Biochemist: The target is a DUF2383 domain-containing protein from an unclassified Marinomonas, and the binder is an 81-residue minibinder.
Target sequence: MLQLKPFVPLEDHSQQLLPLLLAAAENECLSSHLYYHLLNDSTVLTPMVVTNLQSALVETNSHHEGMLKSIKRLGGKPRIKSVTTRFSVMKLEPYQLINMLYESDAFLAATYTDICTLTMEYDYQIFDLSYRTLSEKVQHLDQIKPILQSHAKQANKKRETYHDN
Starting binder sequence: SKKVSEIKEILEEMAKSKGKNSPKYVVKIFKVLKEIREEVPEEEFKEIIKELIEYFKKALKSPGFNYNDAVFIIELLERFL

Structure prediction before any mutation:
């Protein structure tokens, strides 16, 4: 049985909250990198999909800035460069890129849900930001999911029609 | 109970607001839920949570209710179980 955390002192909330904010900031940075590369490395996206992904990139950068400000307010130190540096030199196939983006944004949606439940009684400023951010990440996932499903179906179709003849 | 009806009224206000001020409404719902938990036995509280979850699942089928709000509230309610 899953239970919400009991009421805890403010100091304990910061110990639980700060790692979640750091993970969120790190993964917003990762998602931003992945959105950027998807938009610049893919020639098969429709104009509507490109417009939606460009909006998602702008929103992702805004989420990152909001998390950095929240971390600073709580006295934390952001550590965002190591993730993007690690992946910036990788060459990824479009399907791999889309899948990594989906996984990163799915992780973020779960993380913001945890941040929301932790902060709704104790830090309304972070709760309000995290709730609005979660809503946008869900929209981002809704935009990515059809692209991911389409690429998986196309890969299966090519395999089914391939002949050794 | 009167507090269960209060939660349903807040949910109706959220639906009418079309997502405006959703975080404020969510906080109100959570506070009322905590009051109910303190007033009733745990088993009765869990049945109330199950009732509210079913209420929200039906609301998801209605036009005008914000989908993301409903999903978050169901997730919140499930964490009480």
């Amino acid at each position: 049985m899953l239970q919400l955390k009991p009421f805890v002192p403010l100091e304990d909330h910061s110990q639980q909250l700060l790692p979640l904010l750091l993970a969120a900031a790190e993964n917003e940075c990762l998602s931003s990198h992945l959105y950027y590369h998807l938009l610049n490395d893919s020639t098969v996206l429709t104009p509507m999909v490109v417009t939606n992904l460009q909006s998602a990139l702008v929103e992702t950068n805004s989420h990152h800035e909001g998390m950095l400000k929240s971390i600073k307010r709580l006295g934390g130190k952001p550590r965002i460069k190591s993730v993007t540096t690690r992946f910036s030199v990788m060459k990824l196939e479009p399907y791999q890129l889309i899948n990594m983006l989906y996984e990163s944004d799915a992780f973020l949606a779960a993380t913001y849900t945890d941040i929301c439940t932790l902060t709704m009684e104790y830090d309304y400023q972070i709760f309000d930001l995290s709730y609005r951010t979660l809503s946008e990440k869900v929209q981002h996932l809704d935009q990515i999911k059809p692209i991911l499903q389409s690429h998986a179906k196309q890969a299966n179709k090519k395999r089914e029609t391939y002949h050794d003849n | 109970s009167k507090k269960v009806s209060e939660i349903k009224e807040i949910l109706e206000e959220m639906a009418k607001s079309k997502g405006k001020n959703s975080p404020k409404y969510v906080v109100k719902i959570f506070k009322v839920l905590k009051e109910i938990r303190e007033e009733v036995p745990e088993e009765e509280f869990k049945e109330i949570i199950k009732e509210l979850i079913e209420y929200f699942k039906k609301a998801l089928k209605s036009p005008g209710f914000n989908y993301n709000d409903a999903v978050f509230i169901i997730e919140l309610l499930e964490r009480f179980l």
Every structure and every verdict here is computed, with no experiment behind it. The template is always the best design so far, which for now is the start. Round one changes arginine 79 to tryptophan, in the binder's helix 4. Is that an improvement or a regression?

Structural biologist: A large regression, by prediction, so the template stays as it is. In the template, the binder's Arg79 forms a salt bridge with the target's Asp114, hydrogen-bonds to Thr117 and also touches Leu4. With tryptophan, the model no longer settles on a trustworthy binding pose. Tryptophan has no charge to offer Asp114, which is probably part of the problem.

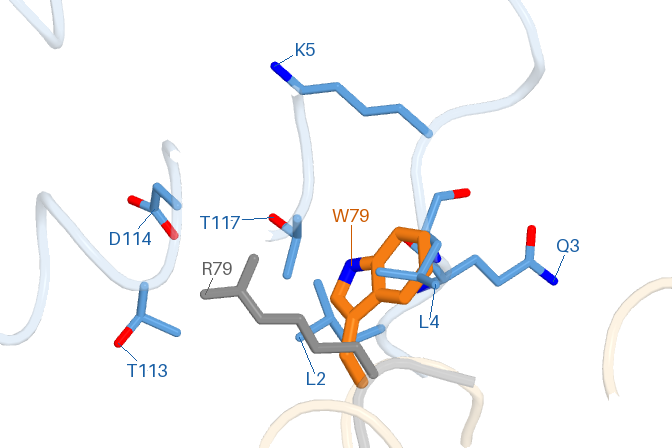
Arginine 79 to tryptophan, laid onto the earlier pose, with the old side chain gray, the new one orange and target residues including Leu4, Asp114 and Thr117 blue. The close-ups each come from a single predicted structure, whose polar contacts are dashed; the text follows the consensus of the predictions, so the two can differ.

Biochemist: The next round makes two changes in helix 4: asparagine 68 to phenylalanine and arginine 79 to leucine. What happens to binding?

Structural biologist: Reduced binding is predicted, and the template is kept. Asn68 had been hydrogen-bonded to the target's Ser135 and packed against Val138, while Arg79 had its links to Asp114 and Thr117. The double variant gives no dependable pose, so its new contacts can't be read. Leucine, like tryptophan, gives up the charge facing Asp114, but with two changes made together the blame can't be assigned.

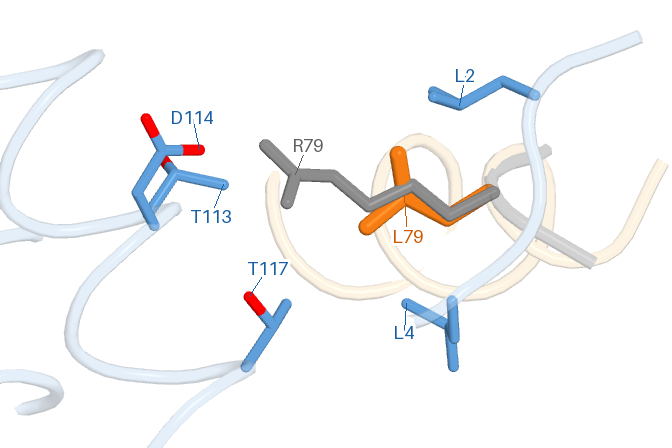
Arginine 79 to leucine, laid onto the earlier pose, near the target's Leu4, Asp114 and Thr117.

Biochemist: Now helix 2 of the binder, with valine 27 to tyrosine. Where does it rank against the template?

Structural biologist: Below it, by prediction, so valine stays. Val27 is a small greasy residue resting against two aromatic target residues, Tyr124 and Phe127. The tyrosine version loses its reliable pose. Tyrosine is much bulkier and may be hard to fit here, but the contacts don't settle the reason.

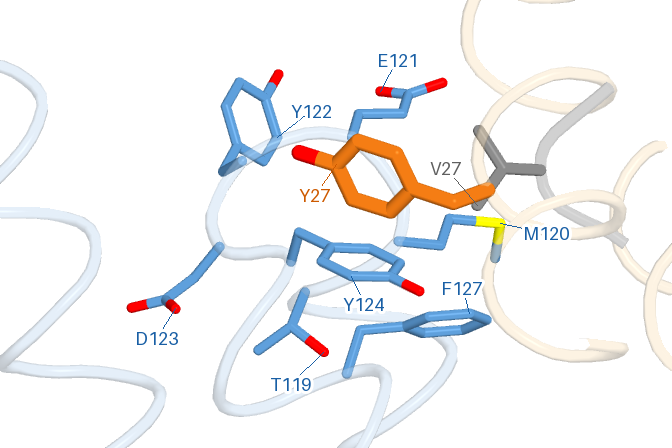
Valine 27 to tyrosine, near the target's Met120, Tyr124 and Phe127.

Biochemist: Next come lysine 34 to glutamine, in helix 2, and arginine 79 to glutamate, in helix 4. Improvement or regression?

Structural biologist: A large regression in the predictions, and neither change is carried forward. Lys34 pairs with the target's Glu121, and Arg79 with Asp114. The pair of changes removes one positive charge and reverses the other, and the predicted complex loses its definition. Glutamate facing Asp114 would set like charges against each other, a plausible cause, though the two changes were not separated.

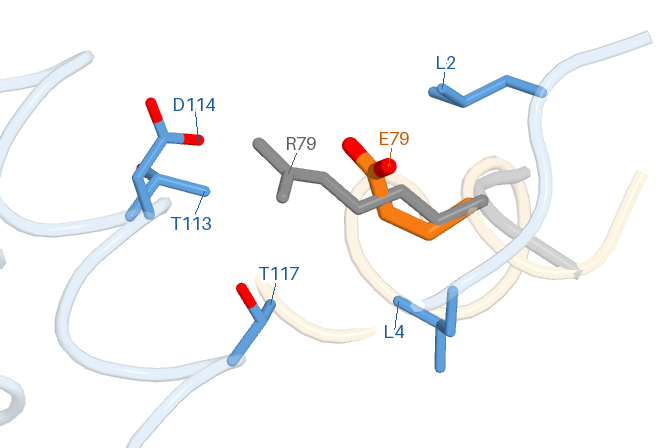
Arginine 79 to glutamate, laid onto the earlier pose, near the target's Leu4, Asp114 and Thr117.

Biochemist: This round pairs asparagine 68 to phenylalanine with glutamate 75 to glutamine, both in helix 4. What is the effect on binding?

Structural biologist: Strongly enhanced binding is predicted, and both changes enter the template. Phe68 gives up asparagine's hydrogen bond to the target's Ser135 but now packs on Tyr131, Leu134, Ser135 and Val138. A greasy ring suits that mostly nonpolar patch, which likely helps. Residue 75 has no steady target contact before or after, so the contacts don't show what glutamine adds, and the gain belongs to the pair.

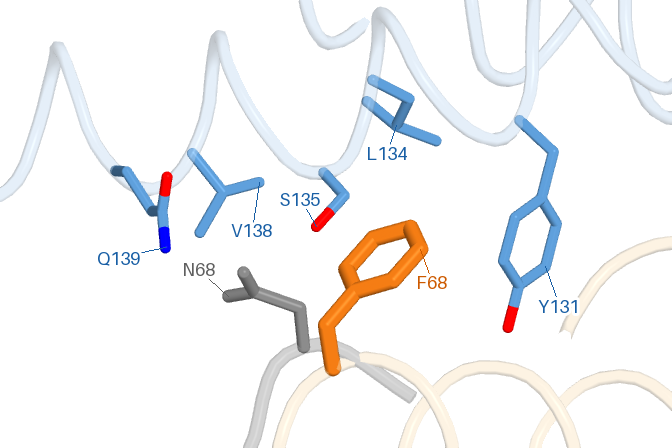
Asparagine 68 to phenylalanine, near the target's Tyr131, Leu134, Ser135 and Val138.

Biochemist: From that new template, three changes: proline 23 to phenylalanine in helix 2, then aspartate 69 to valine and arginine 79 to tyrosine in helix 4. How does it rank?

Structural biologist: Far below the template, as predicted, so all three are dropped. Pro23 packs on a broad stretch of the target, from Tyr124 to Arg132. Asp69 hydrogen-bonds to Tyr131, and Arg79 now touches only Thr117. The variant has no convincing pose. Valine can't replace aspartate's hydrogen bond, which may contribute, but the three effects can't be pulled apart.

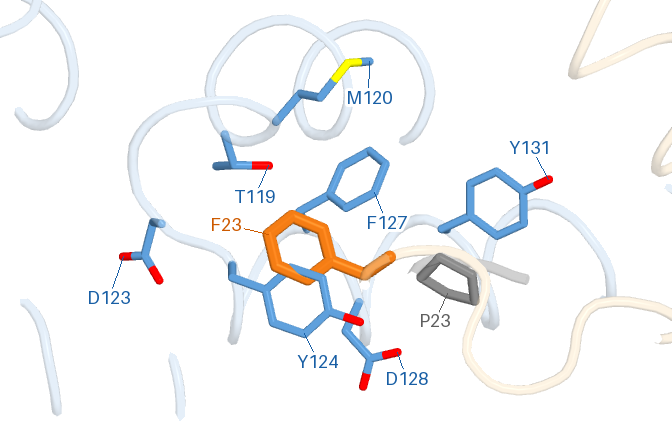
Proline 23 to phenylalanine, laid onto the earlier pose, near the target's Tyr124, Phe127, Asp128 and Tyr131.

Biochemist: Another triple: valine 27 to aspartate and lysine 34 to glutamine in helix 2, with glutamine 75 to leucine in helix 4. Better or worse?

Structural biologist: A regression, by prediction, and the template is unchanged. Here the pose holds, so the contacts can be compared. Asp27 keeps Tyr124 but loses Phe127. Gln34 swaps the salt bridge with the target's Glu121 for a hydrogen bond. Leu75 gains a contact with Leu2. A charged aspartate is a poor match for aromatic neighbors, which probably costs something, though the shares remain unknown.

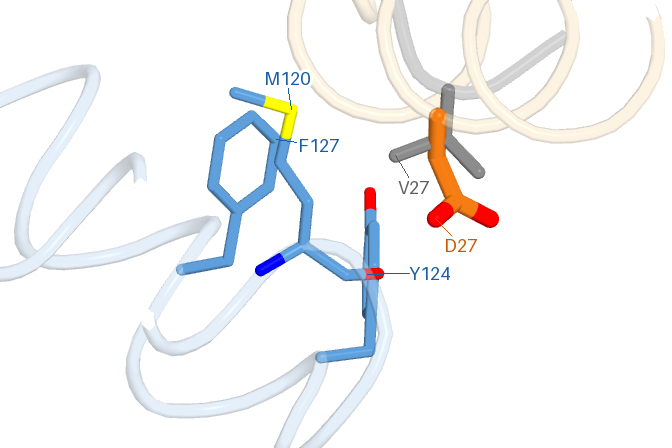
Valine 27 to aspartate, near the target's Met120, Tyr124 and Phe127.

Biochemist: Arginine 79 to leucine returns, this time alone on the current template. What does it do to binding?

Structural biologist: Enhanced binding is predicted, and Leu79 joins the template. Arg79 had already lost its salt bridge in this template and only touched Thr117. Leu79 packs on the target's Phe7 instead, and the binder's neighboring Leu76 reaches Phe7 too. Greasy against aromatic is a sensible match. There is also a useful comparison: phenylalanine 68 with leucine 79 fell below the start when residue 75 was glutamate, so glutamine 75 appears to matter in this combination.

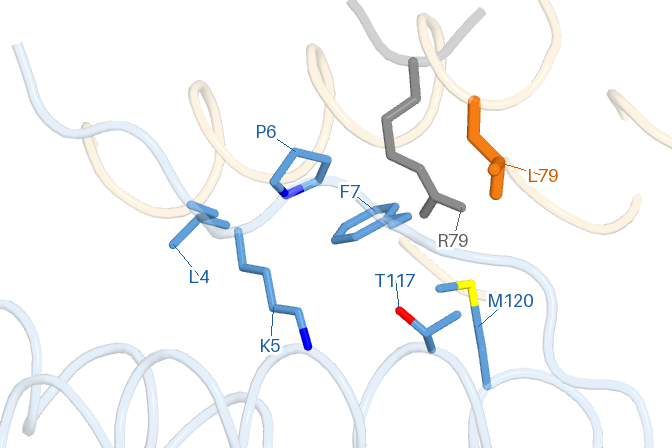
Arginine 79 to leucine, near the target's Leu4, Phe7, Thr117 and Met120.

Biochemist: Three changes in helix 4 now: tyrosine 67 to tryptophan, phenylalanine 68 to tyrosine and glutamine 75 to histidine. Where does this land?

Structural biologist: Far below the template, the predictions say, so none is kept. In the template, the side chains of Tyr67 and Gln75 hydrogen-bond to the backbone of the target's N-terminal loop, Tyr67 at Leu2 and Gln75 at Leu4 and Lys5. Phe68 packs on Leu2 and Leu4 as well as its helical patch. The variant yields no pose to rely on. Disturbing three loop-contacting residues together may be too much, but no single culprit emerges.

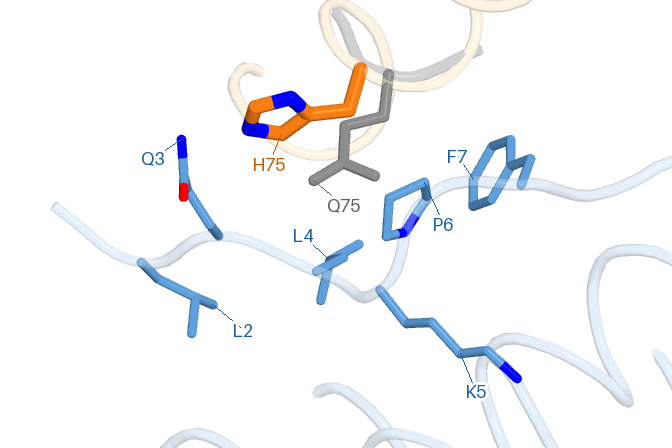
Glutamine 75 to histidine, laid onto the earlier pose, near the target's Leu2, Leu4, Lys5 and Phe7.

Biochemist: A single change in helix 2: lysine 24 to leucine. Improvement or regression?

Structural biologist: Neither; it is predicted to perform on par, and lysine stays in the template. Residue 24 contacts the target's Tyr124 through a hydrogen bond from its own backbone. That bond is present with either side chain, which probably explains why the swap matters so little.

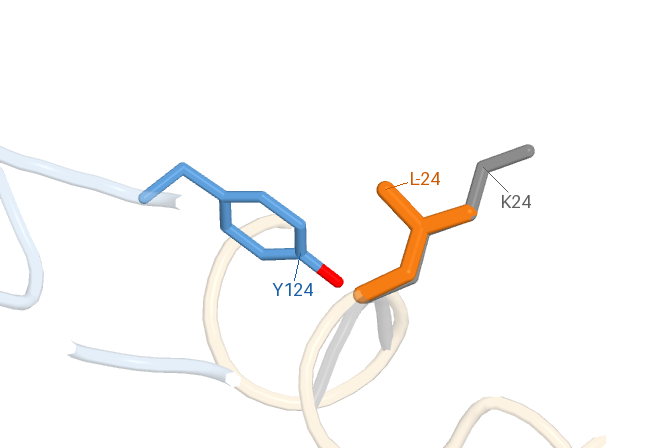
Lysine 24 to leucine, near the target's Tyr124.

Biochemist: Valine 27 to tyrosine comes back, alone, on the current template. What is the consequence for binding?

Structural biologist: Essentially unaltered binding is predicted, so the template keeps valine. Tyr27 holds on to the target's Tyr124, loses Phe127 and gains Met120. Elsewhere, the binder's Leu79 picks up Lys5 and Pro6, while Pro23 lets go of Tyr124. Gains and losses seem roughly to cancel. The same change ranked lower on the starting design, so its effect depends on the surrounding sequence.

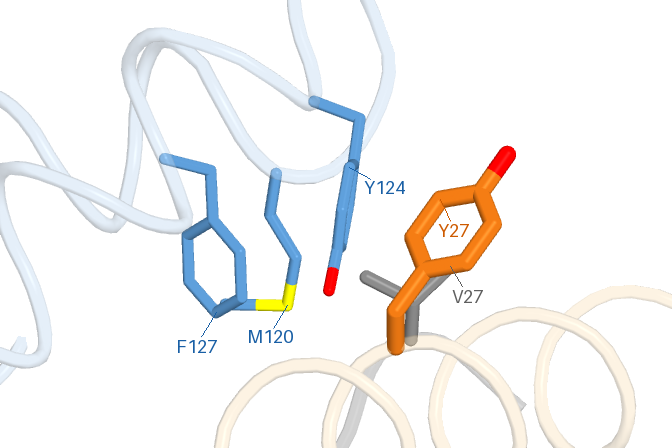
Valine 27 to tyrosine on the later template, near the target's Met120, Tyr124 and Phe127.

Biochemist: Helix 4 again, with phenylalanine 68 to tyrosine, valine 71 to glutamate and leucine 76 to aspartate. How does that rank?

Structural biologist: Far below the template, by prediction, and all three are discarded. Val71 packs on the target's Leu4, and Leu76 on Phe7 and Met120. The variant has no credible pose. Placing two negative charges among greasy contacts is a likely reason, though tyrosine 68 could also contribute.

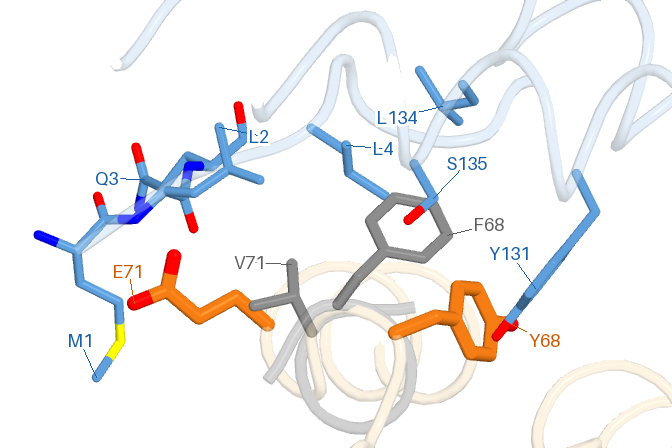
Phenylalanine 68 to tyrosine and valine 71 to glutamate, laid onto the earlier pose, near the target's Leu2, Leu4, Tyr131 and Leu134.

Biochemist: Then phenylalanine 68 to tyrosine by itself. Better or worse?

Structural biologist: A large regression is predicted, and phenylalanine stays. This one isolates the position. Phe68 touches the target's Leu2, Leu4, Tyr131, Leu134, Ser135 and Val138; Tyr68 keeps only Ser135. The binder shifts, and contacts made by Pro23, Phe72 and Gln75 are lost as well. Tyrosine differs by just one hydroxyl, so the likely lesson is that this greasy pocket tolerates added polarity poorly.

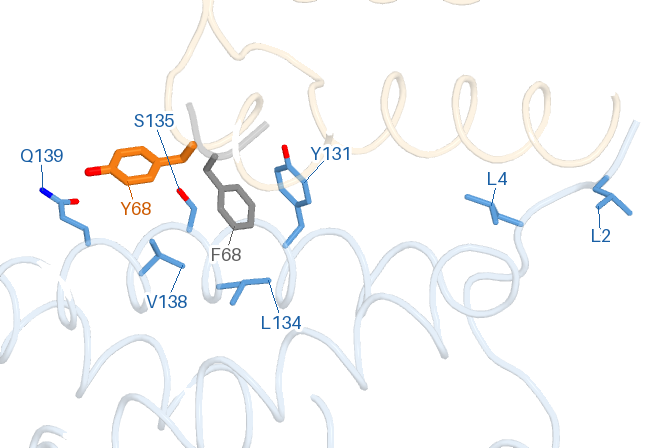
Phenylalanine 68 to tyrosine, near the target's Leu2, Leu4, Leu134, Ser135 and Val138.

Biochemist: Three changes together: asparagine 21 to serine, in a loop, with phenylalanine 68 to tyrosine and phenylalanine 72 to tyrosine in helix 4. What happens to binding?

Structural biologist: Strongly reduced binding is predicted, and the template stands. Asn21 has only a marginal contact with the target's Arg132. Phe72 is far more buried in the interface, packing on Leu4, Phe7, Cys116, Met120, Phe127 and Tyr131. No solid pose survives. Tyrosine 68 alone was already very costly, so it may account for much of this; the other two changes remain untested on their own.

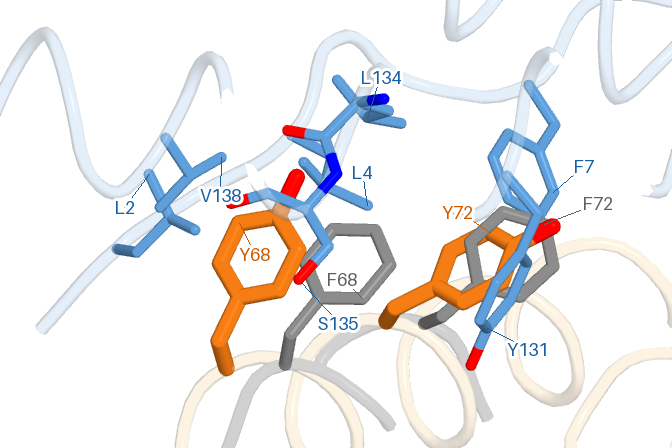
Phenylalanine 72 to tyrosine and phenylalanine 68 to tyrosine, laid onto the earlier pose, near the target's Leu4, Phe7, Tyr131 and Leu134.

Biochemist: Now lysine 24 to tyrosine in helix 2, with tyrosine 67 to lysine and glutamine 75 to glutamate in helix 4. Where does it rank?

Structural biologist: Far below the template, as predicted, so nothing carries over. The binder adopts a different pose. Tyr24 loses the backbone hydrogen bond to the target's Tyr124 and packs on Met120, and Lys67 has no steady contact. Glu75 leaves the N-terminal loop for Val138, pairing with Lys145 but sitting near the like-charged Asp142. Losing the loop's hydrogen bonds probably hurts, though three changes are mixed here.

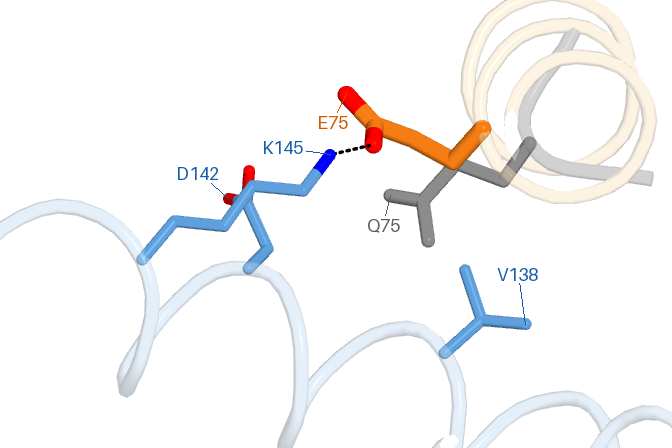
Glutamine 75 to glutamate, with the old binder laid onto the new pose, near the target's Val138, Asp142 and Lys145.

Biochemist: Valine 27 to tyrosine appears once more, now with lysine 28 to arginine in helix 2 and leucine 77 to alanine in helix 4. Improvement or regression?

Structural biologist: An improvement, by prediction, and all three changes join the template. Tyr27 again packs on the target's Met120 and Tyr124, and Leu79 gains Lys5. Against that, Pro23 loses Tyr124 and Phe127, and Val26 loses Phe127. Residues 28 and 77 have no steady target contact before or after. Since tyrosine 27 alone was only level, the gain belongs to the combination, and the contacts don't explain it.

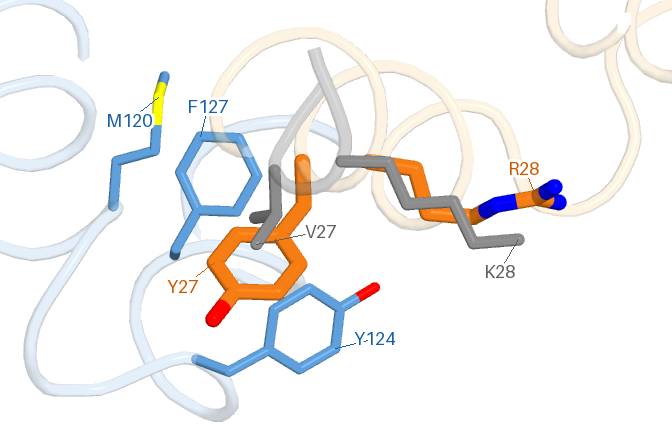
Valine 27 to tyrosine and lysine 28 to arginine, near the target's Met120, Tyr124 and Phe127.

Biochemist: On that template, lysine 34 to serine in helix 2, plus phenylalanine 68 to lysine and leucine 79 to isoleucine in helix 4. What is the effect?

Structural biologist: Strongly reduced binding is predicted, and the template is retained. Lys34 had its salt bridge with the target's Glu121, Phe68 its greasy patch, and Leu79 its contacts with Leu4, Lys5 and Phe7. The variant's pose can't be trusted. A charged lysine in place of Phe68 is a probable contributor, but the round doesn't isolate it.

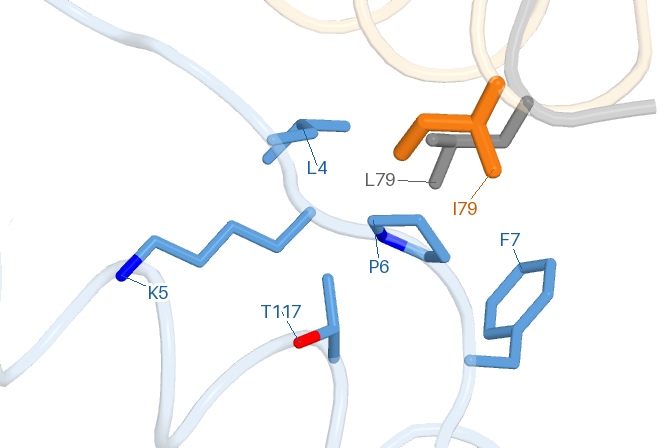
Leucine 79 to isoleucine, laid onto the earlier pose, near the target's Leu4, Lys5, Phe7 and Thr117.

Biochemist: And serine 17 to alanine, in helix 1. How does it compare?

Structural biologist: Level with the template, by prediction, so serine stays. Residue 17 has no steady contact with the target in either version, which fits the lack of effect.

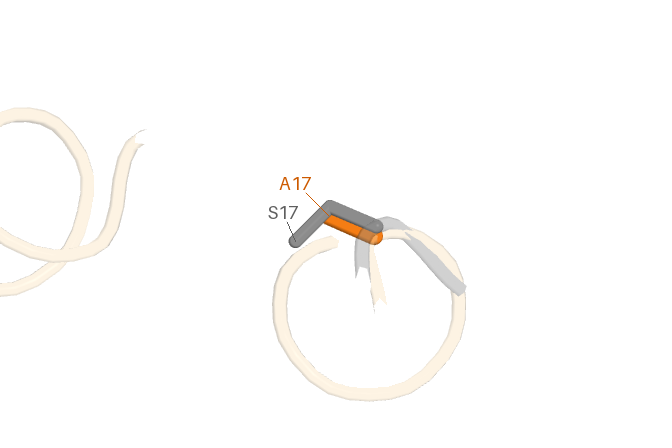
Serine 17 to alanine, with no target residue close enough to be drawn.

Biochemist: So which design finishes as the overall best?

Structural biologist: The one carrying tyrosine 27, arginine 28, phenylalanine 68, glutamine 75, alanine 77 and leucine 79. It is predicted to bind far better than the start, with a confident modelled interface.
Final binder sequence: SKKVSEIKEILEEMAKSKGKNSPKYVYRIFKVLKEIREEVPEEEFKEIIKELIEYFKKALKSPGFNYFDAVFIIQLAELFL

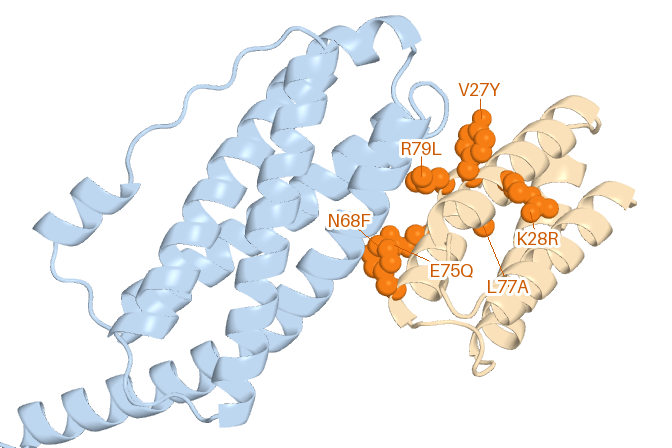
The whole final complex, with the target pale blue, the binder pale orange and the side chains that differ from the start shown as orange spheres.

Biochemist: What does this target want from a binder?

Structural biologist: The predictions favor a greasy helix 4 set against the target's N-terminal loop and the helical surface around Tyr131. Position 68 carries the clearest lesson: phenylalanine is favored, and even tyrosine is costly. Phe72 and Leu76 also supply nonpolar packing, and polar replacements there appeared only in losing combinations. Position 79 favors leucine once phenylalanine 68 and glutamine 75 are present; in the starting design, arginine was better than tryptophan.

Position 75 favors glutamine, whose side chain hydrogen-bonds to the loop's backbone in the final model. Histidine, leucine and glutamate all ranked lower there, though always alongside other changes.

On helix 2, Lys34 is worth keeping for its salt bridge with Glu121, and Pro23 for its packing, though neither was tested alone. Position 27 accepts valine or tyrosine, depending on context, while aspartate appeared only in a losing set. Position 24 works through its backbone, so leucine does as well as lysine. What to avoid, above all, is putting polar or charged groups into the greasy patch around residue 68.